The target is Phage protein, with this sequence: MPEQKIVFIQQAPVIRDENGFFQHPDMPDFDEGDGEKCKAWVAEQALEVGMVELEYASDKAVADRYFEAGDPDCSYWEPDRPDGEGWFCLAIHDTDDGPVCWWARRVVTP
The binder's starting design, the first parent sequence, is: QVQVTREELLAFMKQKEEARQARRELREQAGGKNSIYRSSEIVAAIFPDAYSEEGYYEKLLILKKRQ

The two are predicted to dock like this:
């Protein structure tokens, strides 16, 4: 019987593609309709997750540039890190509302 | 003085939902692109506060302050 062991995702270098998108190499691909699978994975990984949206970036010029250009490039966007310590980037990806960045940190359980 | 009325909030929420649907339809018509993408439904499942009334209220405040 093989040992069942959860491999916990760790911070990885954020290597953004030509448009500035990134997916952590150990984050599973989630298809449309996989919201519950994604929630389960986050819980299994003991992660707290946060999201920031380019549309509401603290730097207004960045948001204006993206939405005025009309193309997918967001490489000039440096997503705001959430308050607190321990955050690492999981993904920078497009959505129906424009680019978003997912931040994650480990939930410390006593 | 920055204020958000309930009528403005509801109109904003409706406008965002319509815009989101329109962009989704355009993506489907184009047959998809080679980009990292997740639908707003997956995002909303993980980050429900971003799609709550409180979340939209804060977003609308941000936009009004930027004017």
């Amino acid at each position: 019987m093989p040992e069942q062991k959860i491999v916990f995702i760790q911070q990885a270098p954020v290597i953004r593609d030509e448009n500035g998108f990134f997916q952590h190499p150990d984050m599973p691909d989630f298809d449309e309709g996989d919201g519950e699978k994604c929630k389960a994975w986050v819980a299994e990984q003991a992660l707290e997750v946060g999201m920031v949206e380019l549309e509401y970036a603290s730097d207004k010029a960045v948001a204006d540039r993206y939405f005025e250009a009309g193309d997918p490039d967001c490489s000039y966007w440096e997503p705001d890190r959430p308050d607190g310590e321990g955050w690492f980037c999981l993904a920078i990806h497009d959505t129906d509302d424009g680019p978003v960045c997912w931040w994650a940190r480990r939930v410390v359980t006593p | 003085q920055v204020q958000v009325t309930r009528e403005e909030l509801l109109a904003f929420m409706k406008q965002k939902e319509e815009a989101r649907q329109a962009r989704r339809e355009l993506r489907e018509q184009a047959g998809g692109k080679n980009s990292i993408y997740r639908s707003s439904e997956i995002v909303a499942a993980i980050f429900p506060d971003a799609y709550s009334e409180e979340g939209y209220y804060e977003k609308l405040l941000i936009l009004k302050k930027r004017q």
Nobody has tested any of this at the bench: the structures are computed, and every effect on binding is a model's prediction.

Q: Which better describes the p.Phe47Tyr variant: a stronger binder than the parent sequence, or a weaker one?

A: Neither; it is predicted to bind about equally well, so the parent stays. Phe47 sits in a binder loop, against the target's Val49, Gly50, Met51 and Trp102. Tyr47 keeps only Met51 of these. The new side chain is still a large aromatic, which may be why the loss costs so little.

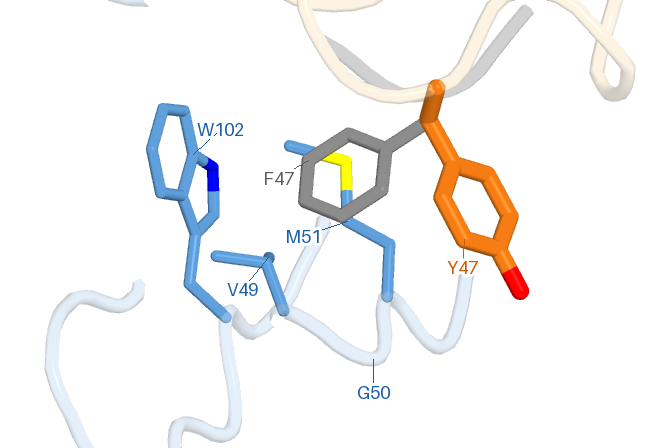
Close-up of p.Phe47Tyr, with the old side chain in gray, the new one in orange and the target's Val49, Gly50, Met51 and Trp102 in blue. Only one of the repeated predictions is pictured each time, with dashes for its possible hydrogen bonds; the description keeps to bonds found in a majority of the models.

Q: Would swapping the parent sequence for a candidate with p.Phe47Asp and p.Arg66Tyr improve our predicted hit?

A: No, it's a lateral change by prediction, and neither change is kept. Asp47 all but loses the target surface that Phe47 covers, keeping a faint touch on Met51. On helix 3, Arg66 hydrogen-bonds to the backbone of the target's Glu55 and Ala57 and lies on Tyr56 and Lys60; Tyr66 keeps Ala57 and Lys60. New hydrogen bonds from the binder's Asn34 and Ser35 to the target's Asp94 and Asp17 may offset the losses.

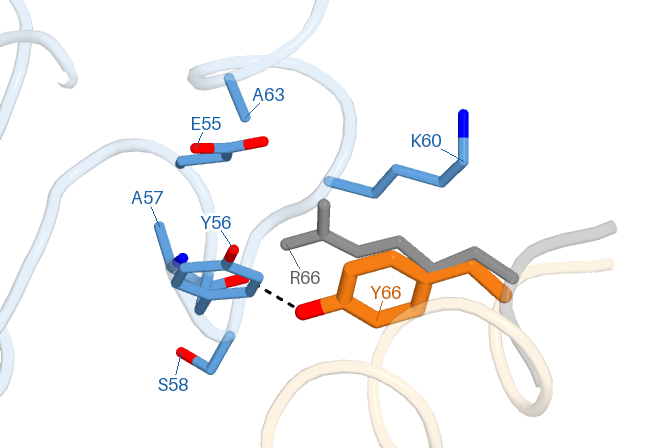
Close-up of p.Arg66Tyr beside the target's Glu55, Tyr56, Ala57, Ser58, Lys60 and Ala63.

Q: Do p.Arg20Pro and p.Lys59Trp, made together, reduce the binder's affinity for the target?

A: Yes, predicted affinity seems to decrease, and the parent stands. Arg20, on helix 1, lies along the target's Asp96 and Asp97 and forms a salt bridge with Asp97; Pro20 has no steady contact. On helix 3, Lys59 pairs with the target's Glu53 and touches Tyr56. Trp59 gains Met51 but cannot replace the charge pairing. Both changes remove a positive charge from an acidic neighborhood, a likely reason for the drop, though the pair doesn't show which matters more.

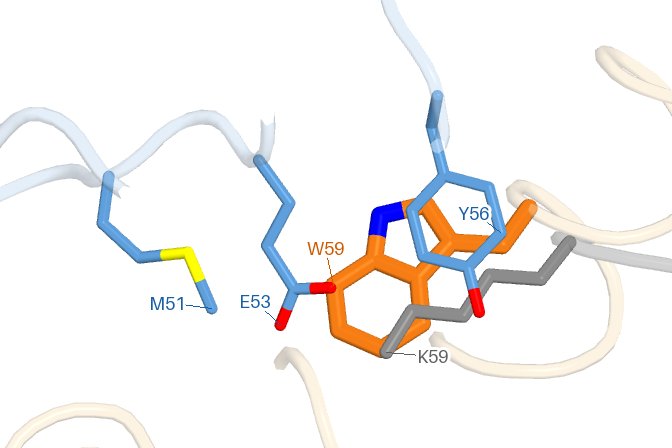
Close-up of p.Lys59Trp beside the target's Met51, Glu53 and Tyr56.

Q: Which better describes the variant with p.Ile36His and p.Arg66Trp: a stronger binder than the parent sequence, or a weaker one?

A: Neither; equivalent binding is predicted, and the parent is unchanged. Ile36 lies on the binder's strand, touching the target's Phe21, Phe22 and His93 while its backbone pairs with Asp94. His36 gives up only Phe22. Trp66 stays against Tyr56 and Lys60 but loses Arg66's hydrogen bonds. Much of the contact survives at both positions, which fits the flat result.

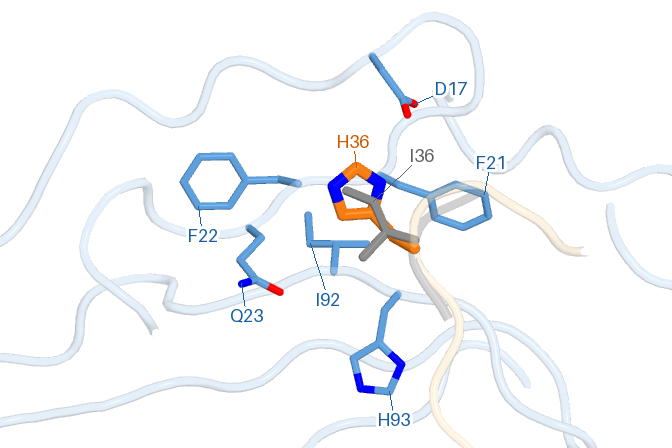
Close-up of p.Ile36His beside the target's Asp17, Phe21, Phe22, Gln23, Ile92 and His93.

Q: Would swapping the parent sequence for the p.Ile46Val variant improve our predicted hit?

A: Yes, an improvement is predicted, and Val46 is carried forward in a new parent sequence. The residue sits on helix 2, and both Ile46 and Val46 touch the target's Cys38, Lys39 and Trp102. Nearby, the binder's Glu41 gains hydrogen bonds to the backbone of the target's Gly33 and Gly35 and is no longer crowded against the like-charged Glu32. That relief may contribute, but the contacts at position 46 itself don't explain the gain.

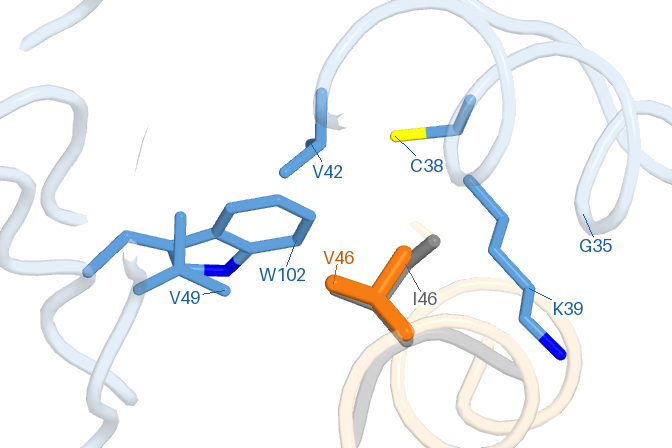
Close-up of p.Ile46Val beside the target's Gly35, Cys38, Lys39, Val42, Val49 and Trp102.

Q: Do p.Lys16Phe and p.Ser35Lys together reduce the binder's affinity for the target?

A: Yes, the model expects affinity to fall, so both are dropped. Lys16, on helix 1, forms a salt bridge with the target's Glu55. Phe16 lies against Tyr56 and Asp97 instead, and an uncharged ring cannot answer Glu55's charge, which may explain the drop. In the loop before the strand, Ser35 only grazes the target's Phe21, and Lys35 finds no steady partner. The two effects aren't separated.

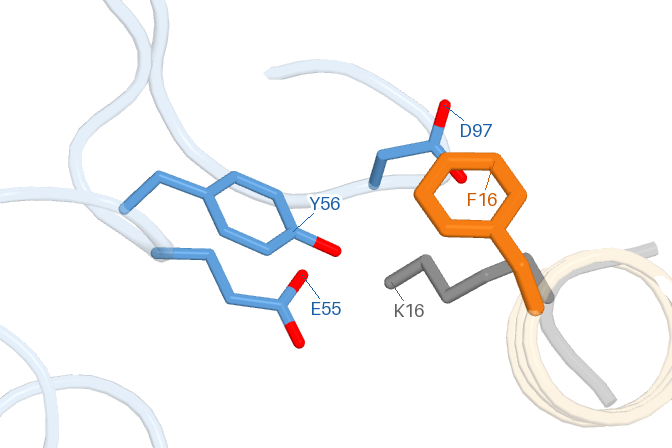
Close-up of p.Lys16Phe beside the target's Glu55, Tyr56 and Asp97.

Q: Which better describes the variant with p.Glu41Ala and p.Ala50Leu: a stronger binder than the parent sequence, or a weaker one?

A: A weaker one, by prediction; the parent keeps Glu41 and Ala50. Glu41, on helix 2, hydrogen-bonds to the backbone of the target's Gly33 and Gly35, and Ala41 reaches nothing steadily. In a binder loop, Leu50 makes fuller contact with the target's Met51 than Ala50 does. The larger side chain evidently doesn't make up the difference; the lost polar contacts at position 41 are a plausible cause, though not an isolated one.

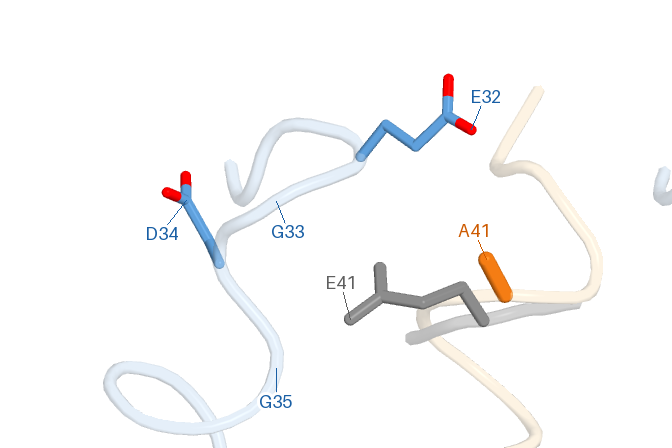
Close-up of p.Glu41Ala beside the target's Glu32, Gly33, Asp34 and Gly35.

Q: Would swapping the parent sequence for the p.Lys59Tyr variant improve our predicted hit?

A: No, it's a predicted setback, and Lys59 stays. Tyr59 keeps the contact with the target's Tyr56 but loses the salt bridge with Glu53. This time the change stands alone, and the likely reason is simple: tyrosine is neutral, so Glu53 loses its opposite charge.

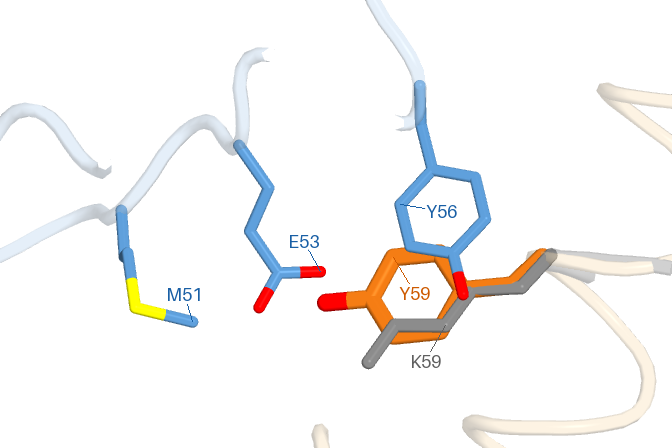
Close-up of p.Lys59Tyr beside the target's Met51, Glu53 and Tyr56.

Q: Does p.Tyr37Val reduce the binder's affinity for the target?

A: Yes, affinity is predicted to decrease, and Tyr37 remains. On the binder's strand, Tyr37 spans the target's Asp94, Thr95 and Asp96 and hydrogen-bonds to Asp96. Val37 touches only Asp94. Valine is smaller and has no hydroxyl, so it probably can't supply either the reach or the hydrogen bond.

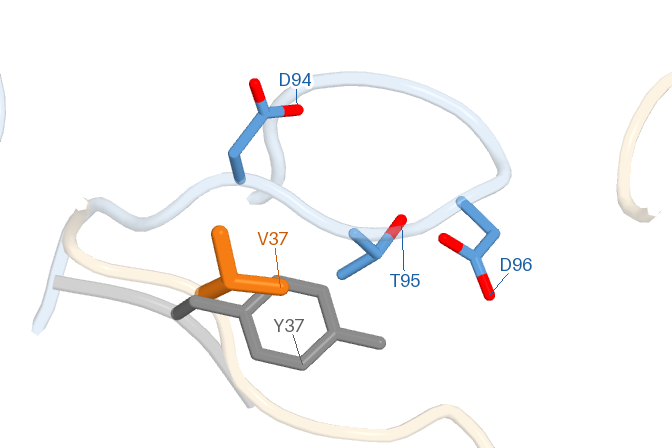
Close-up of p.Tyr37Val beside the target's Asp94, Thr95 and Asp96.

Q: Which better describes the p.Ile36Leu variant: a stronger binder than the parent sequence, or a weaker one?

A: Neither; the two are predicted to bind equivalently, and Ile36 stays. Leu36 keeps the target's Phe21, Phe22 and His93, adds Gln23, and preserves the backbone pairing with Asp94. One greasy side chain replaces another of the same size, so little change is unsurprising.

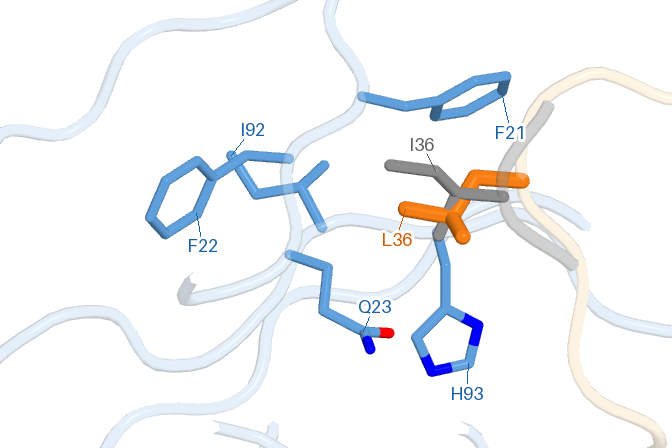
Close-up of p.Ile36Leu beside the target's Phe21, Phe22, Gln23, Ile92 and His93.

Q: Would swapping the parent sequence for a candidate with p.Ile36Phe and p.Arg38Phe improve our predicted hit?

A: Yes, an improvement is predicted, and both changes pass into the new parent sequence. Phe36 keeps Ile36's contacts and adds the target's Asp17 and Gln23. Arg38, also on the strand, hydrogen-bonds to Gln23 and touches Met27 and His93; Phe38 gives up that hydrogen bond but covers Met27, Ala91, His93 and Trp102. A flat, nonpolar ring probably suits this largely nonpolar patch, but the pair alone can't divide the credit.

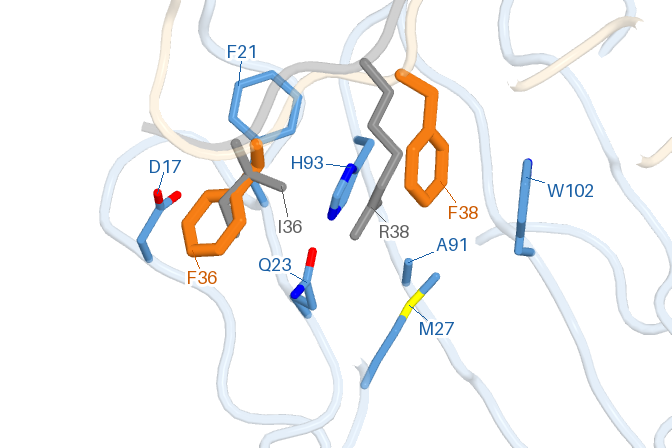
Close-up of p.Ile36Phe and p.Arg38Phe beside the target's Asp17, Phe21, Gln23, Met27, Ala91, His93 and Trp102.

Q: Does p.Phe36Met reduce the binder's affinity for the target?

A: No, predicted affinity seems steady, and Phe36 is retained. Met36 loses the target's Asp17 and Gln23 but holds Phe21, Phe22, His93 and the backbone pairing with Asp94. Both side chains are large and nonpolar, which may be enough here.

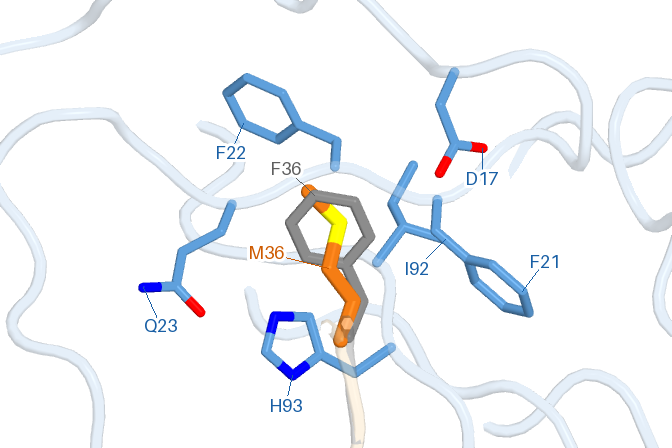
Close-up of p.Phe36Met beside the target's Asp17, Phe21, Phe22, Gln23, Ile92 and His93.

Q: Which better describes the p.Phe38Asn variant: a stronger binder than the parent sequence, or a weaker one?

A: A weaker one, the model predicts, so Phe38 stays. Asn38 keeps the target's His93 and the backbone pairing with Asp94, but loses Met27, Ala91 and Trp102. Asparagine is small and polar, a likely mismatch for those nonpolar neighbors.

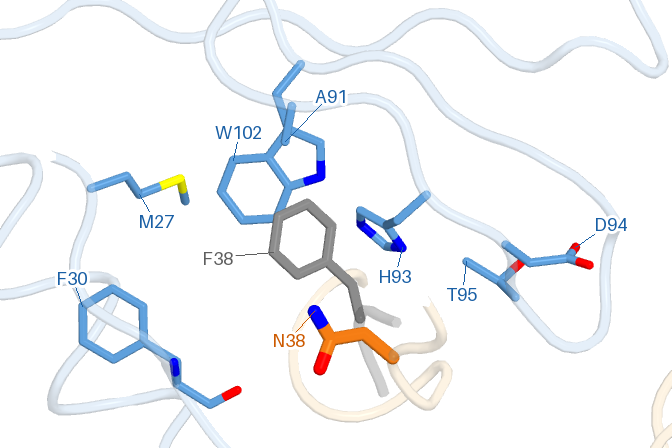
Close-up of p.Phe38Asn beside the target's Met27, Phe30, Ala91, His93, Asp94, Thr95 and Trp102.

Q: Would swapping the parent sequence for a candidate with p.Tyr37Leu and p.Phe47Gly improve our predicted hit?

A: No, it's a large predicted setback, and neither change is kept. Leu37 still touches the target's Asp94 and Thr95, but loses Glu32 and the hydrogen bonds to His93 and Asp96. Gly47 barely meets Met51, leaving Val49, Gly50 and Trp102. Two aromatic rings vanish at once, which probably accounts for the size of the fall; how much each contributes is unknown.

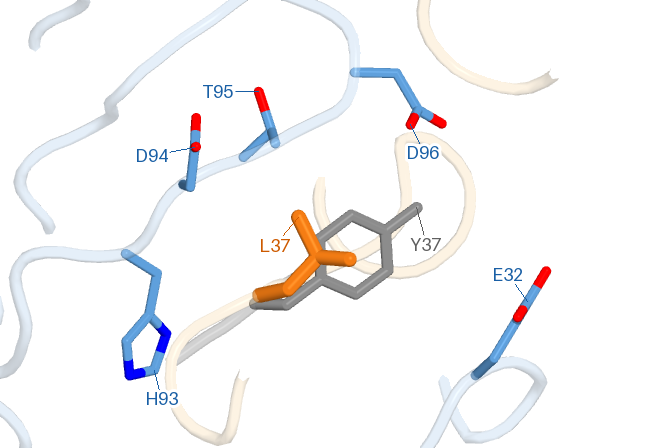
Close-up of p.Tyr37Leu beside the target's Glu32, His93, Asp94, Thr95 and Asp96.

Q: Does p.Phe38Arg reduce the binder's affinity for the target?

A: Yes, affinity is predicted to fall by a large margin, and Phe38 stays. Arg38 regains hydrogen bonds to the target's Gln23 and His93 but loses Met27, Ala91 and Trp102. Charge seems a poor exchange for nonpolar contact here. Because this restores arginine while Phe36 remains, it singles out Phe38 as important in the current parent.

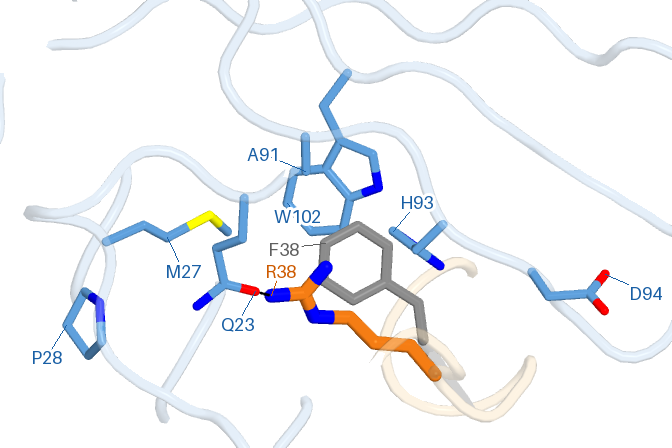
Close-up of p.Phe38Arg beside the target's Gln23, Met27, Pro28, Ala91, His93, Asp94 and Trp102.

Q: Which better describes the p.Arg20Pro variant: a stronger binder than the parent sequence, or a weaker one?

A: A weaker one, and by a large predicted margin, so Arg20 remains. Pro20 just grazes the target's Asp96 and Asp97, and the salt bridge with Asp97 is gone. The lost positive charge beside two acids is a likely reason, now seen without any partner change.

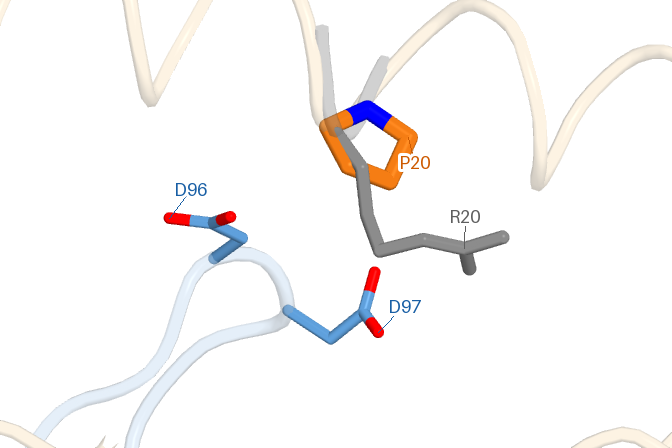
Close-up of p.Arg20Pro beside the target's Asp96 and Asp97.

Q: Would swapping the parent sequence for the p.Asn34Gly variant improve our predicted hit?

A: No, it's a lateral change by prediction, and Asn34 stays. This loop residue only brushes the target's Asp94, and Gly34 lets go of it. With so little contact to lose, a flat result makes sense.

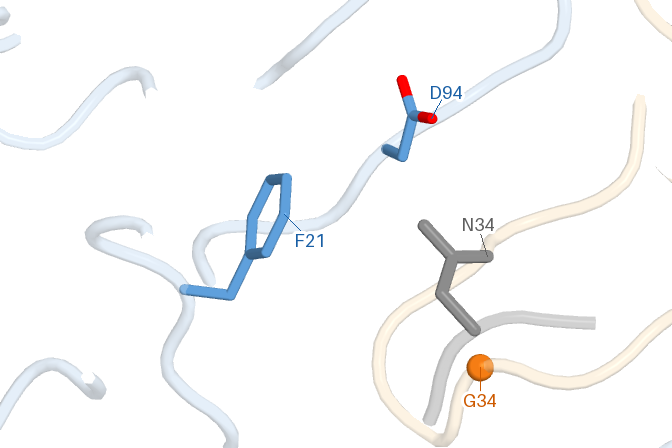
Close-up of p.Asn34Gly beside the target's Phe21 and Asp94.

Q: Do p.Arg23Lys and p.Phe36Pro together reduce the binder's affinity for the target?

A: No, predicted affinity seems steady, and the parent is unchanged. On helix 1, Lys23 keeps Arg23's salt bridge with the target's Asp94 and its contact with Asp96, and adds a hydrogen bond to the backbone of Thr95. Pro36 retains Phe21, His93 and the backbone pairing with Asp94, but loses Asp17, Phe22 and Gln23. The preserved positive charge at position 23 may help hold the balance.

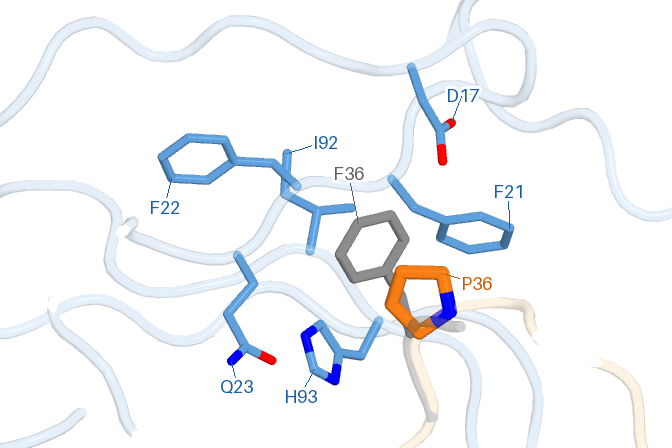
Close-up of p.Phe36Pro beside the target's Asp17, Phe21, Phe22, Gln23, Ile92 and His93.

The overall best is the parent sequence carrying p.Ile46Val, p.Ile36Phe and p.Arg38Phe, predicted to bind far better than the starting design: QVQVTREELLAFMKQKEEARQARRELREQAGGKNSFYFSSEIVAAVFPDAYSEEGYYEKLLILKKRQ

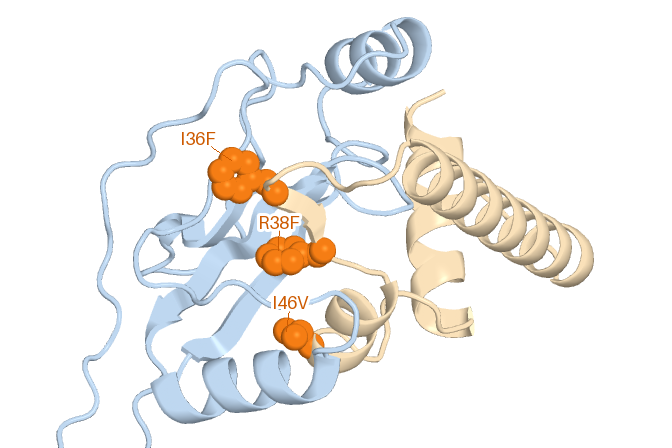
The whole final complex, with the target in pale blue, the binder in pale orange and the side chains that differ from the start as orange spheres.

What, then, does this target want from a binder? The predictions favor positive charge facing its acids: Arg20 near Asp96 and Asp97, and Lys59 near Glu53. Proline at 20 and tyrosine at 59 each fare worse alone, though proline may also disturb the helix. Lys16 opposite Glu55 looks useful, but was changed only alongside Ser35. On the strand, position 38 wants a large nonpolar ring against Met27, Ala91 and Trp102; asparagine and arginine both fare worse there. Position 37 favors tyrosine, which combines reach with hydrogen bonding along Glu32 to Asp96.

Other positions are more forgiving. Position 36 accepts several side chains, and 34 asks for little. Position 47 tolerates tyrosine, and even aspartate in a pair, while glycine appears only in a pair that fares far worse. Position 66 also tolerates aromatics, though only in pairs. On helix 2, valine is preferred to isoleucine at 46 for reasons the contacts leave open, and Glu41 is probably worth keeping for its bonds to the glycine backbone. Above all, the predictions advise against removing positive charge beside the acids, or putting polar side chains at position 38.